# Side-chain replacements in a minibinder against a DUF6985 protein

The target was a bacterial DUF6985 domain-containing protein.

Target sequence: MGKDICNNKVFGIMKYDYEWEKVDEIKLFEKEYNITIIAEAFPDEDISKEQEESYLKFKENEKSYIETIENKLKEYVNKNLEDLATYWVGARKIINITDLAKVVEPKSILFQQDGTIVFLAECEWDIENGIAVKLYPKVEVGSQDAFI

Starting binder sequence: GEKLTVNSRVIFLFVRKLVIEVLASGGGDPDAIEKLRAYFRESRRFLERELERTGNPELEAVLRAAEALMRRL

Every structure and binding effect described here was predicted by computation, not measured.

## Step 1. p.Asn7His

Asn7, in the binder's first helix, formed a hydrogen bond with target Ser108. With histidine in its place, predicted affinity was far higher, and the variant became the incumbent, the design on which subsequent replacements were made.

His7 hydrogen-bonded to target Asp17 and Glu21 and rested against Asp17, while binder Arg9 gained a salt bridge to target Glu122. The imidazole ring, with its two nitrogens, probably suited these acidic neighbours better than the amide did.

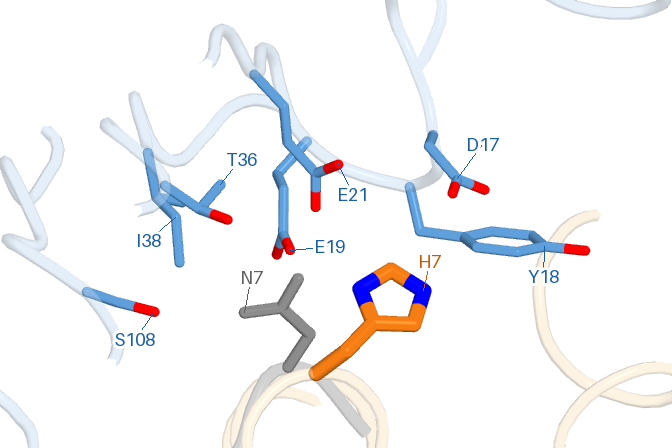
The p.Asn7His site, with the old side chain in gray, the new one in orange, and target residues including Asp17, Glu21 and Ser108 in blue. Dashes in these pictures mark polar contacts in a single prediction; the description keeps to bonds found in a majority of the models.

## Step 2. p.Phe14Tyr and p.Lys17Ala

In helix 1, binder Phe14 lay against target Glu40 and Phe42, and binder Lys17 formed a salt bridge with the same glutamate. Replacing both was predicted to weaken binding greatly, so the incumbent stayed.

No reliable bound arrangement emerged. Losing the charge pair may have mattered, but the two effects could not be separated.

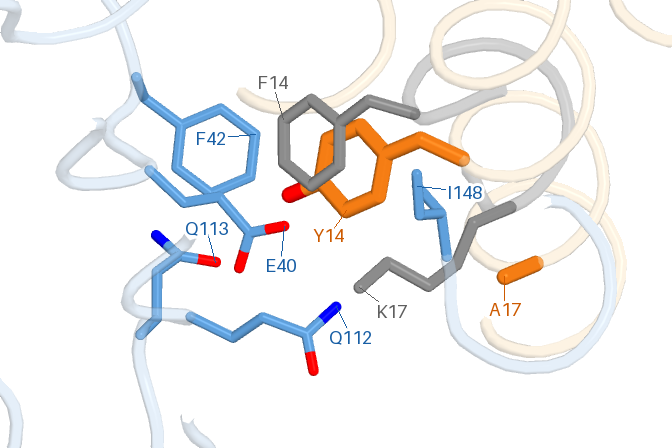
The p.Phe14Tyr and p.Lys17Ala variant laid onto the earlier pose, near target Glu40 and Phe42.

## Step 3. p.Glu58Arg

Binder Glu58, in helix 3, had no lasting contact with the target. The predicted effect of reversing its charge was strongly negative, and glutamate was retained.

The variant could not be placed on the target with confidence, and the contacts offered no explanation.

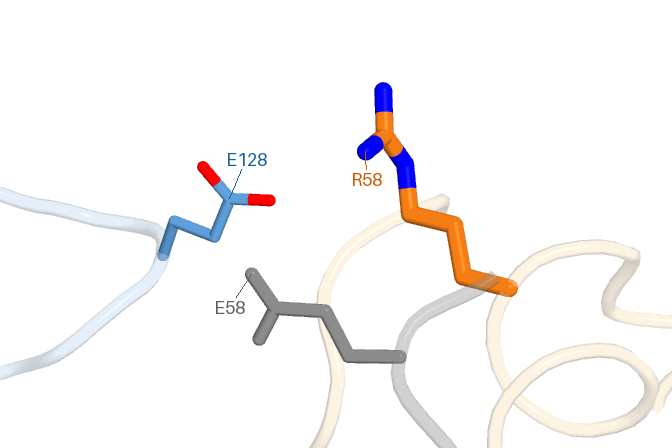
The p.Glu58Arg variant overlaid on the earlier pose, with target Glu128.

## Step 4. p.Leu13Gly

Binder Leu13, in helix 1, leaned on target Asp145 and Ile148. Removing its side chain left predicted affinity about the same, and the incumbent was kept.

Gly13 only grazed Ile148. Binder Arg9 switched its salt bridge from target Glu122 to Asp145, binder Val10 met target Ile38, and binder Arg16 lost its hydrogen bond to the Asp145 backbone. Gains and losses may have roughly cancelled.

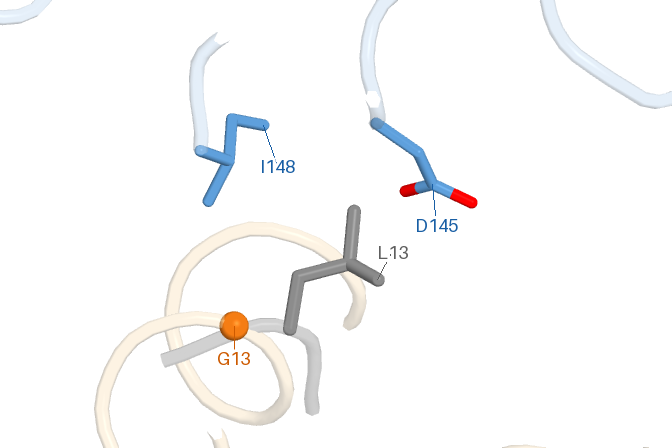
The p.Leu13Gly site beside target Asp145 and Ile148.

## Step 5. p.Phe46Met

In helix 2, binder Phe46 sat against target Tyr18. Methionine gave far lower predicted affinity and was not adopted.

Met46 still touched Tyr18, so the identity of the partner did not explain the drop. A rigid aromatic ring plausibly fitted the tyrosine better than a flexible chain.

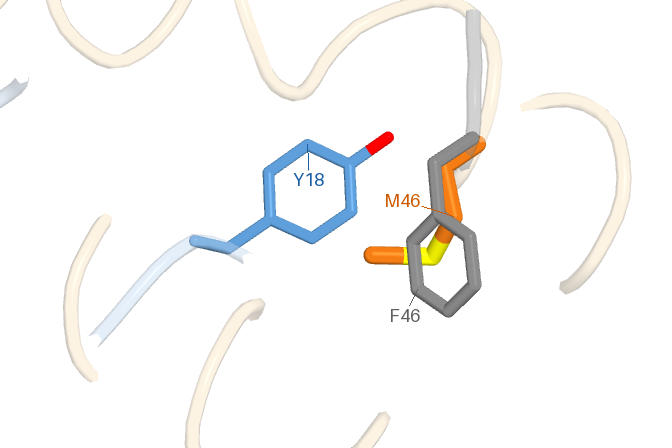
The p.Phe46Met site with target Tyr18.

## Step 6. p.Lys35Leu

Binder Lys35, also in helix 2, lay against target Phe42. Leucine was predicted to weaken binding sharply, leaving the incumbent in place.

The complex had no dependable geometry to inspect. Lysine may have been useful because it offered both a hydrocarbon stem for the ring and a positive charge for an acidic surface.

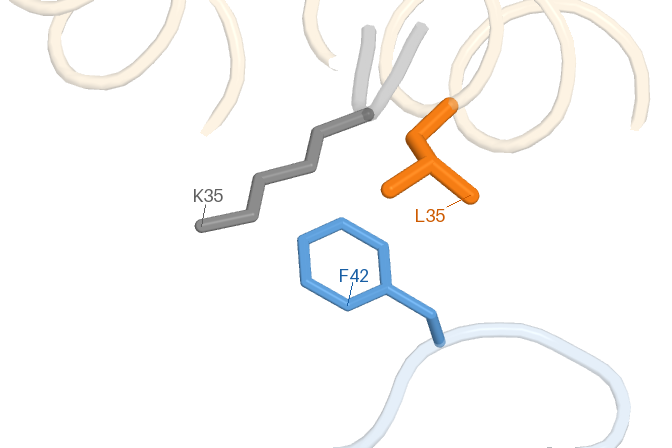
The p.Lys35Leu variant superimposed on the earlier pose, beside target Phe42.

## Step 7. p.Val10Thr

Binder Val10, in helix 1, made only glancing contact with target Glu19, Ile38, Leu120 and Ile148. The similarly sized threonine had a large negative predicted effect and was set aside.

Thr10 hydrogen-bonded to Glu19, but binder Val6 lost its packing against target Leu120 and Glu122, and binder Arg9 lost its salt bridge to Glu122. The hydroxyl probably fitted poorly in these mostly nonpolar surroundings, despite finding a partner.

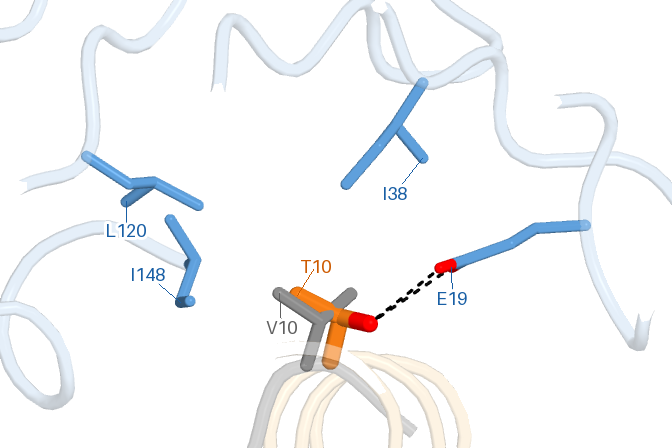
The p.Val10Thr site among target Glu19, Ile38, Leu120 and Ile148.

## Step 8. p.Phe14Tyr and p.Arg16Tyr

Binder Phe14 contacted target Glu40 and Phe42, while Arg16, on the same helix, hydrogen-bonded to the backbone of target Asp145. With tyrosine at both positions, predicted affinity was much lower, and neither replacement was kept.

The binder sat differently, with Tyr14 against target Phe42 and Pro43 and its own Tyr16 lacking a steady partner. Tyr14 was shared with step 2, which made it suspect, but it was never tested alone.

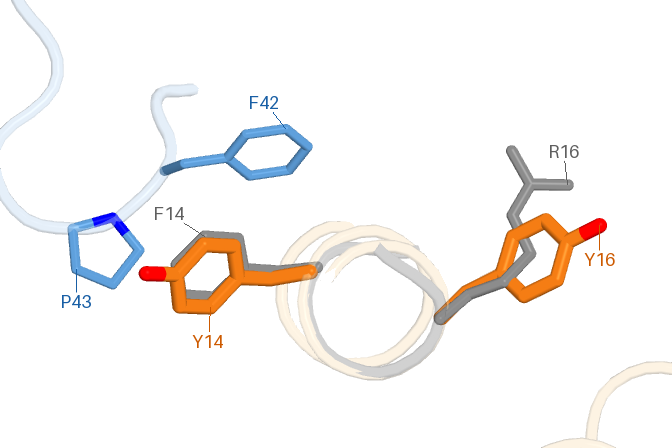
The p.Phe14Tyr and p.Arg16Tyr sites with target Phe42 and Pro43, the old binder laid onto the new pose.

## Step 9. p.Phe14Arg

Binder Phe14, whose ring met target Glu40 and Phe42, was next replaced by itself. Arginine was predicted to strengthen binding, and this variant became the incumbent.

Arg14 kept both packing contacts, formed salt bridges with target Glu19 and Glu40, and hydrogen-bonded to the backbone of target Tyr18. Binder Ala38 and Tyr39 also came against target Pro43. Arginine apparently did the packing work of the ring while pairing with charges that phenylalanine could not satisfy.

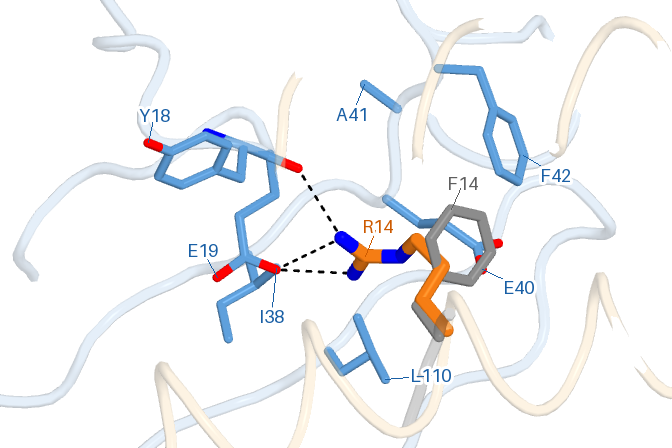
The p.Phe14Arg site with target Tyr18, Glu19, Glu40 and Phe42.

## Step 10. p.Lys35Asn

Binder Lys35 still rested on target Phe42. The predicted effect of asparagine was strongly negative, and lysine stayed.

As in step 6, no trustworthy placement was found. Neither a nonpolar nor a neutral polar residue had stood in for lysine, suggesting that its length, its charge or both mattered.

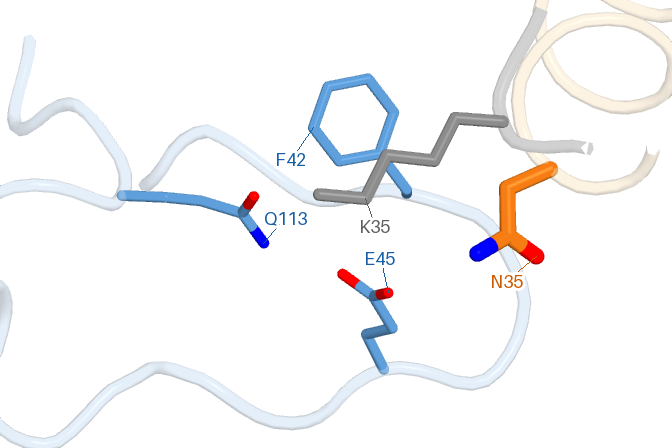
The p.Lys35Asn variant laid onto the earlier pose, with target Phe42, Glu45 and Gln113.

## Step 11. p.His7Asn

In the incumbent, binder His7 hydrogen-bonded to target Asp17, Glu19 and Glu21. Restoring the starting asparagine made predicted affinity far lower, so histidine was retained.

Asn7 returned to target Ser108, and binder Arg16 lost its bond to the backbone of target Asp145. This mirrored step 1 and implied that engaging the acidic cluster remained important with binder Arg14 present.

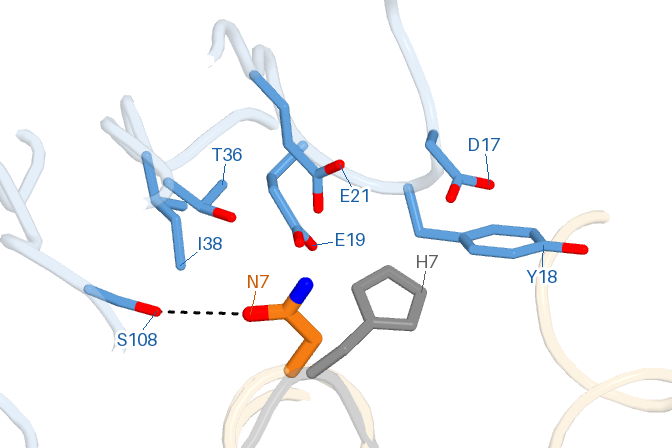
The p.His7Asn site with target Asp17, Glu19, Glu21 and Ser108.

## Step 12. p.Leu13Phe

Binder Leu13 touched target Asp145 and Ile148. Phenylalanine was predicted to weaken binding and was not carried forward.

Phe13 kept those partners and reached target Gln144, but binder Arg9 lost its packing on Gln144, and the salt bridge from binder Lys17 to target Glu40 disappeared. Since glycine had been tolerated, extra bulk seemed more disruptive here than missing bulk.

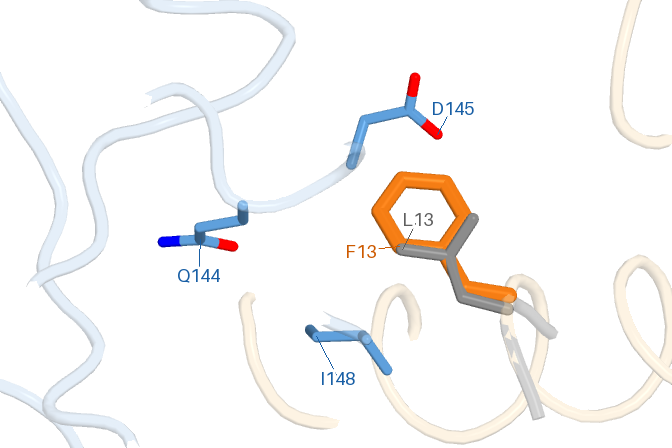
The p.Leu13Phe site beside target Gln144, Asp145 and Ile148.

## Step 13. p.Glu42Pro

Binder Glu42, in helix 2, hydrogen-bonded to target Tyr16 and lay against both it and target Tyr18. Predicted affinity was lower with proline, and the incumbent stood.

Pro42 merely brushed Tyr18, and binder Glu58 no longer approached the like-charged target Asp145. Lost contacts may have contributed to the drop, but proline also lacks a backbone NH and may have strained the helix.

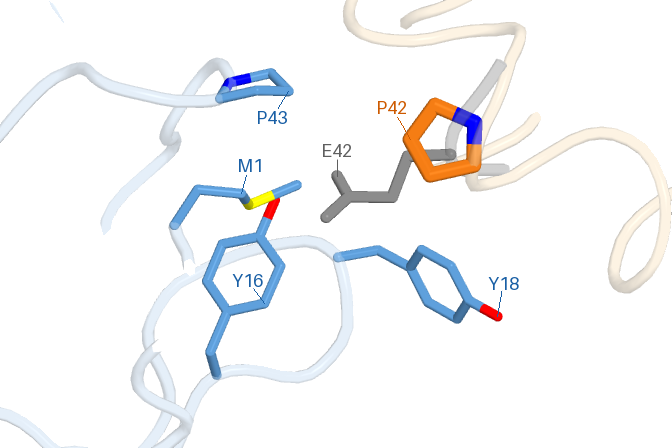
The p.Glu42Pro site with target Tyr16, Tyr18 and Pro43.

## Step 14. p.Lys3Pro and p.Glu42Ala

Lys3, in the binder's opening loop, formed a salt bridge with target Glu122, while binder Glu42 engaged target Tyr16 and Tyr18. The combined predicted effect was positive, and both replacements entered the incumbent.

Pro3 lightly touched target Ile127, and Ala42 skimmed target Tyr18 and Pro43. Binder Glu58 again moved clear of target Asp145, as in step 13, so the contacts did not explain the gain. Alanine may have favored the helix, or proline stiffened the loop, but neither was tested separately.

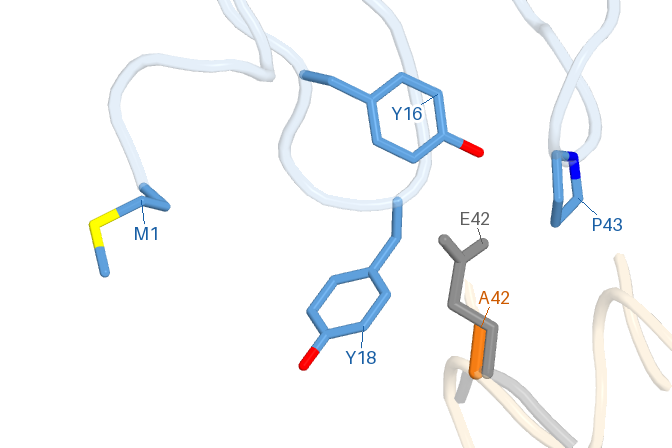
The p.Glu42Ala site with target Tyr16, Tyr18 and Pro43.

## Step 15. p.Tyr39Leu

Binder Tyr39, in helix 2, nestled against target Tyr18, Phe42 and Pro43 and hydrogen-bonded to the Tyr18 backbone. The predicted effect of leucine was roughly neutral, and the incumbent kept tyrosine.

Leu39 contacted only Phe42. Among other shifts, binder Arg14 left Phe42 and gained a hydrogen bond to the backbone of target Ala41, which perhaps offset some of the losses.

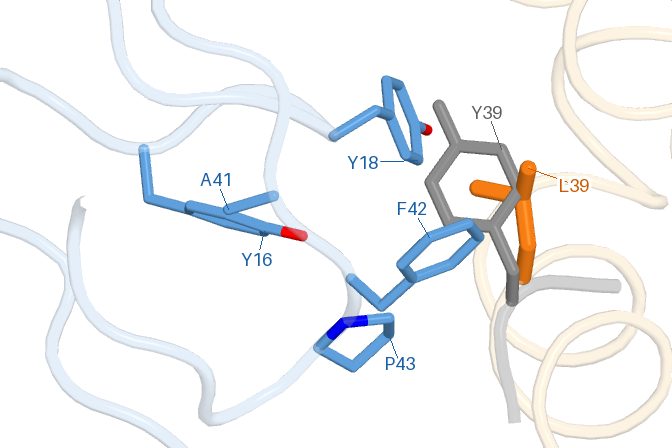
The p.Tyr39Leu site with target Tyr18, Ala41, Phe42 and Pro43.

## Step 16. p.Lys35Leu and p.Ala42Leu

Binder Lys35 lay on target Phe42, and binder Ala42 scarcely reached target Tyr18 and Pro43. Leucine at both positions lowered predicted affinity, and the pair was dropped.

Leu35 maintained contact with Phe42, and Leu42 pressed against target Tyr16 and Tyr18. However, binder His7 lost its hydrogen bonds to target Asp17 and Glu21. Added packing on helix 2 may have come at the expense of helix 1, although neither leucine could be singled out.

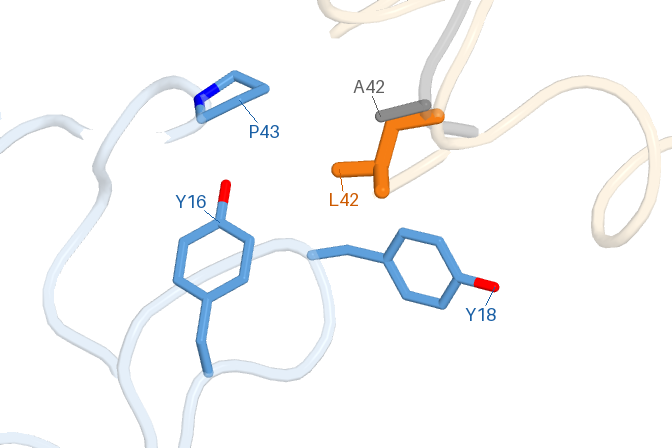
The p.Ala42Leu site with target Tyr16, Tyr18 and Pro43.

## Step 17. p.Lys17Ile

Binder Lys17, in helix 1, was paired with target Glu40 in a salt bridge. Isoleucine was predicted to weaken binding greatly, and the incumbent was unchanged.

Ile17 made only faint contact with target Ile148. Binder Arg16 lost its bond to the backbone of target Asp145, and binder Glu58 drew near that acidic residue. A new salt bridge from binder Arg9 to Asp145 apparently could not make up for these changes and the missing lysine.

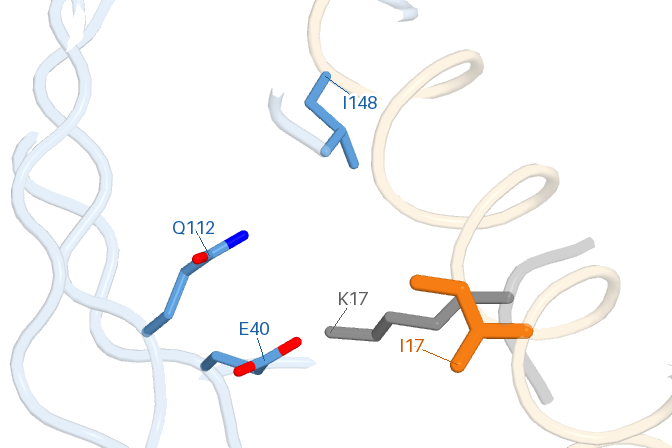
The p.Lys17Ile site with target Glu40, Gln112 and Ile148.

## The final design and the target's preferences

The best design was the incumbent from step 14, carrying p.Lys3Pro, p.Asn7His, p.Phe14Arg and p.Glu42Ala. Its predicted affinity was far higher than that of the start, and its interface was modelled with confidence.

Final binder sequence: GEPLTVHSRVIFLRVRKLVIEVLASGGGDPDAIEKLRAYFRASRRFLERELERTGNPELEAVLRAAEALMRRL

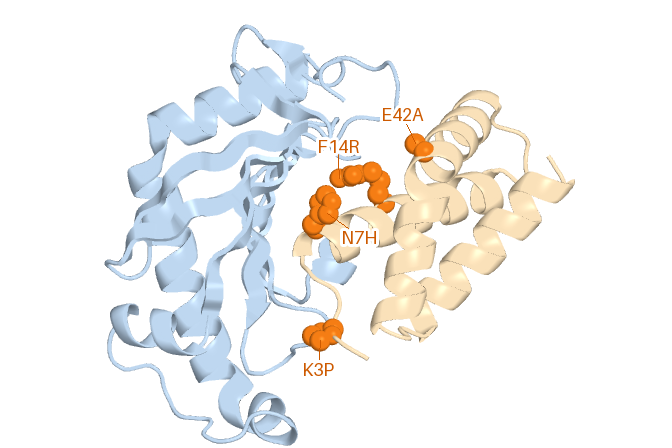
The whole final complex, with the target in pale blue, the binder in pale orange, and side chains that differ from the start as orange spheres.

On binder helix 1, the predictions favored hydrogen-bond donors and positive charges facing the target's acidic residues: His7 for target Asp17 and Glu21, Arg14 for target Glu19 and Glu40, and Lys17 for Glu40. Binder Arg9 paired with target Glu122 and binder Arg16 bonded to the backbone of target Asp145, though neither was tested alone. Binder position 10 favored nonpolar valine over threonine.

On helix 2, the predictions favored aromatic Phe46 against target Tyr18 and long, charged Lys35 against target Phe42. Alanine at binder position 42 was favored in combination with proline at position 3. Glycine at binder position 13 and leucine at 39 were tolerated.

The predictions argued against aromatic bulk at binder position 13, proline at 42, arginine at 58, and shorter, uncharged residues at 17 or 35. Tyrosine at 14 remained doubtful, having appeared only in pairs. A new local contact was often of no predicted benefit when established polar contacts were lost elsewhere.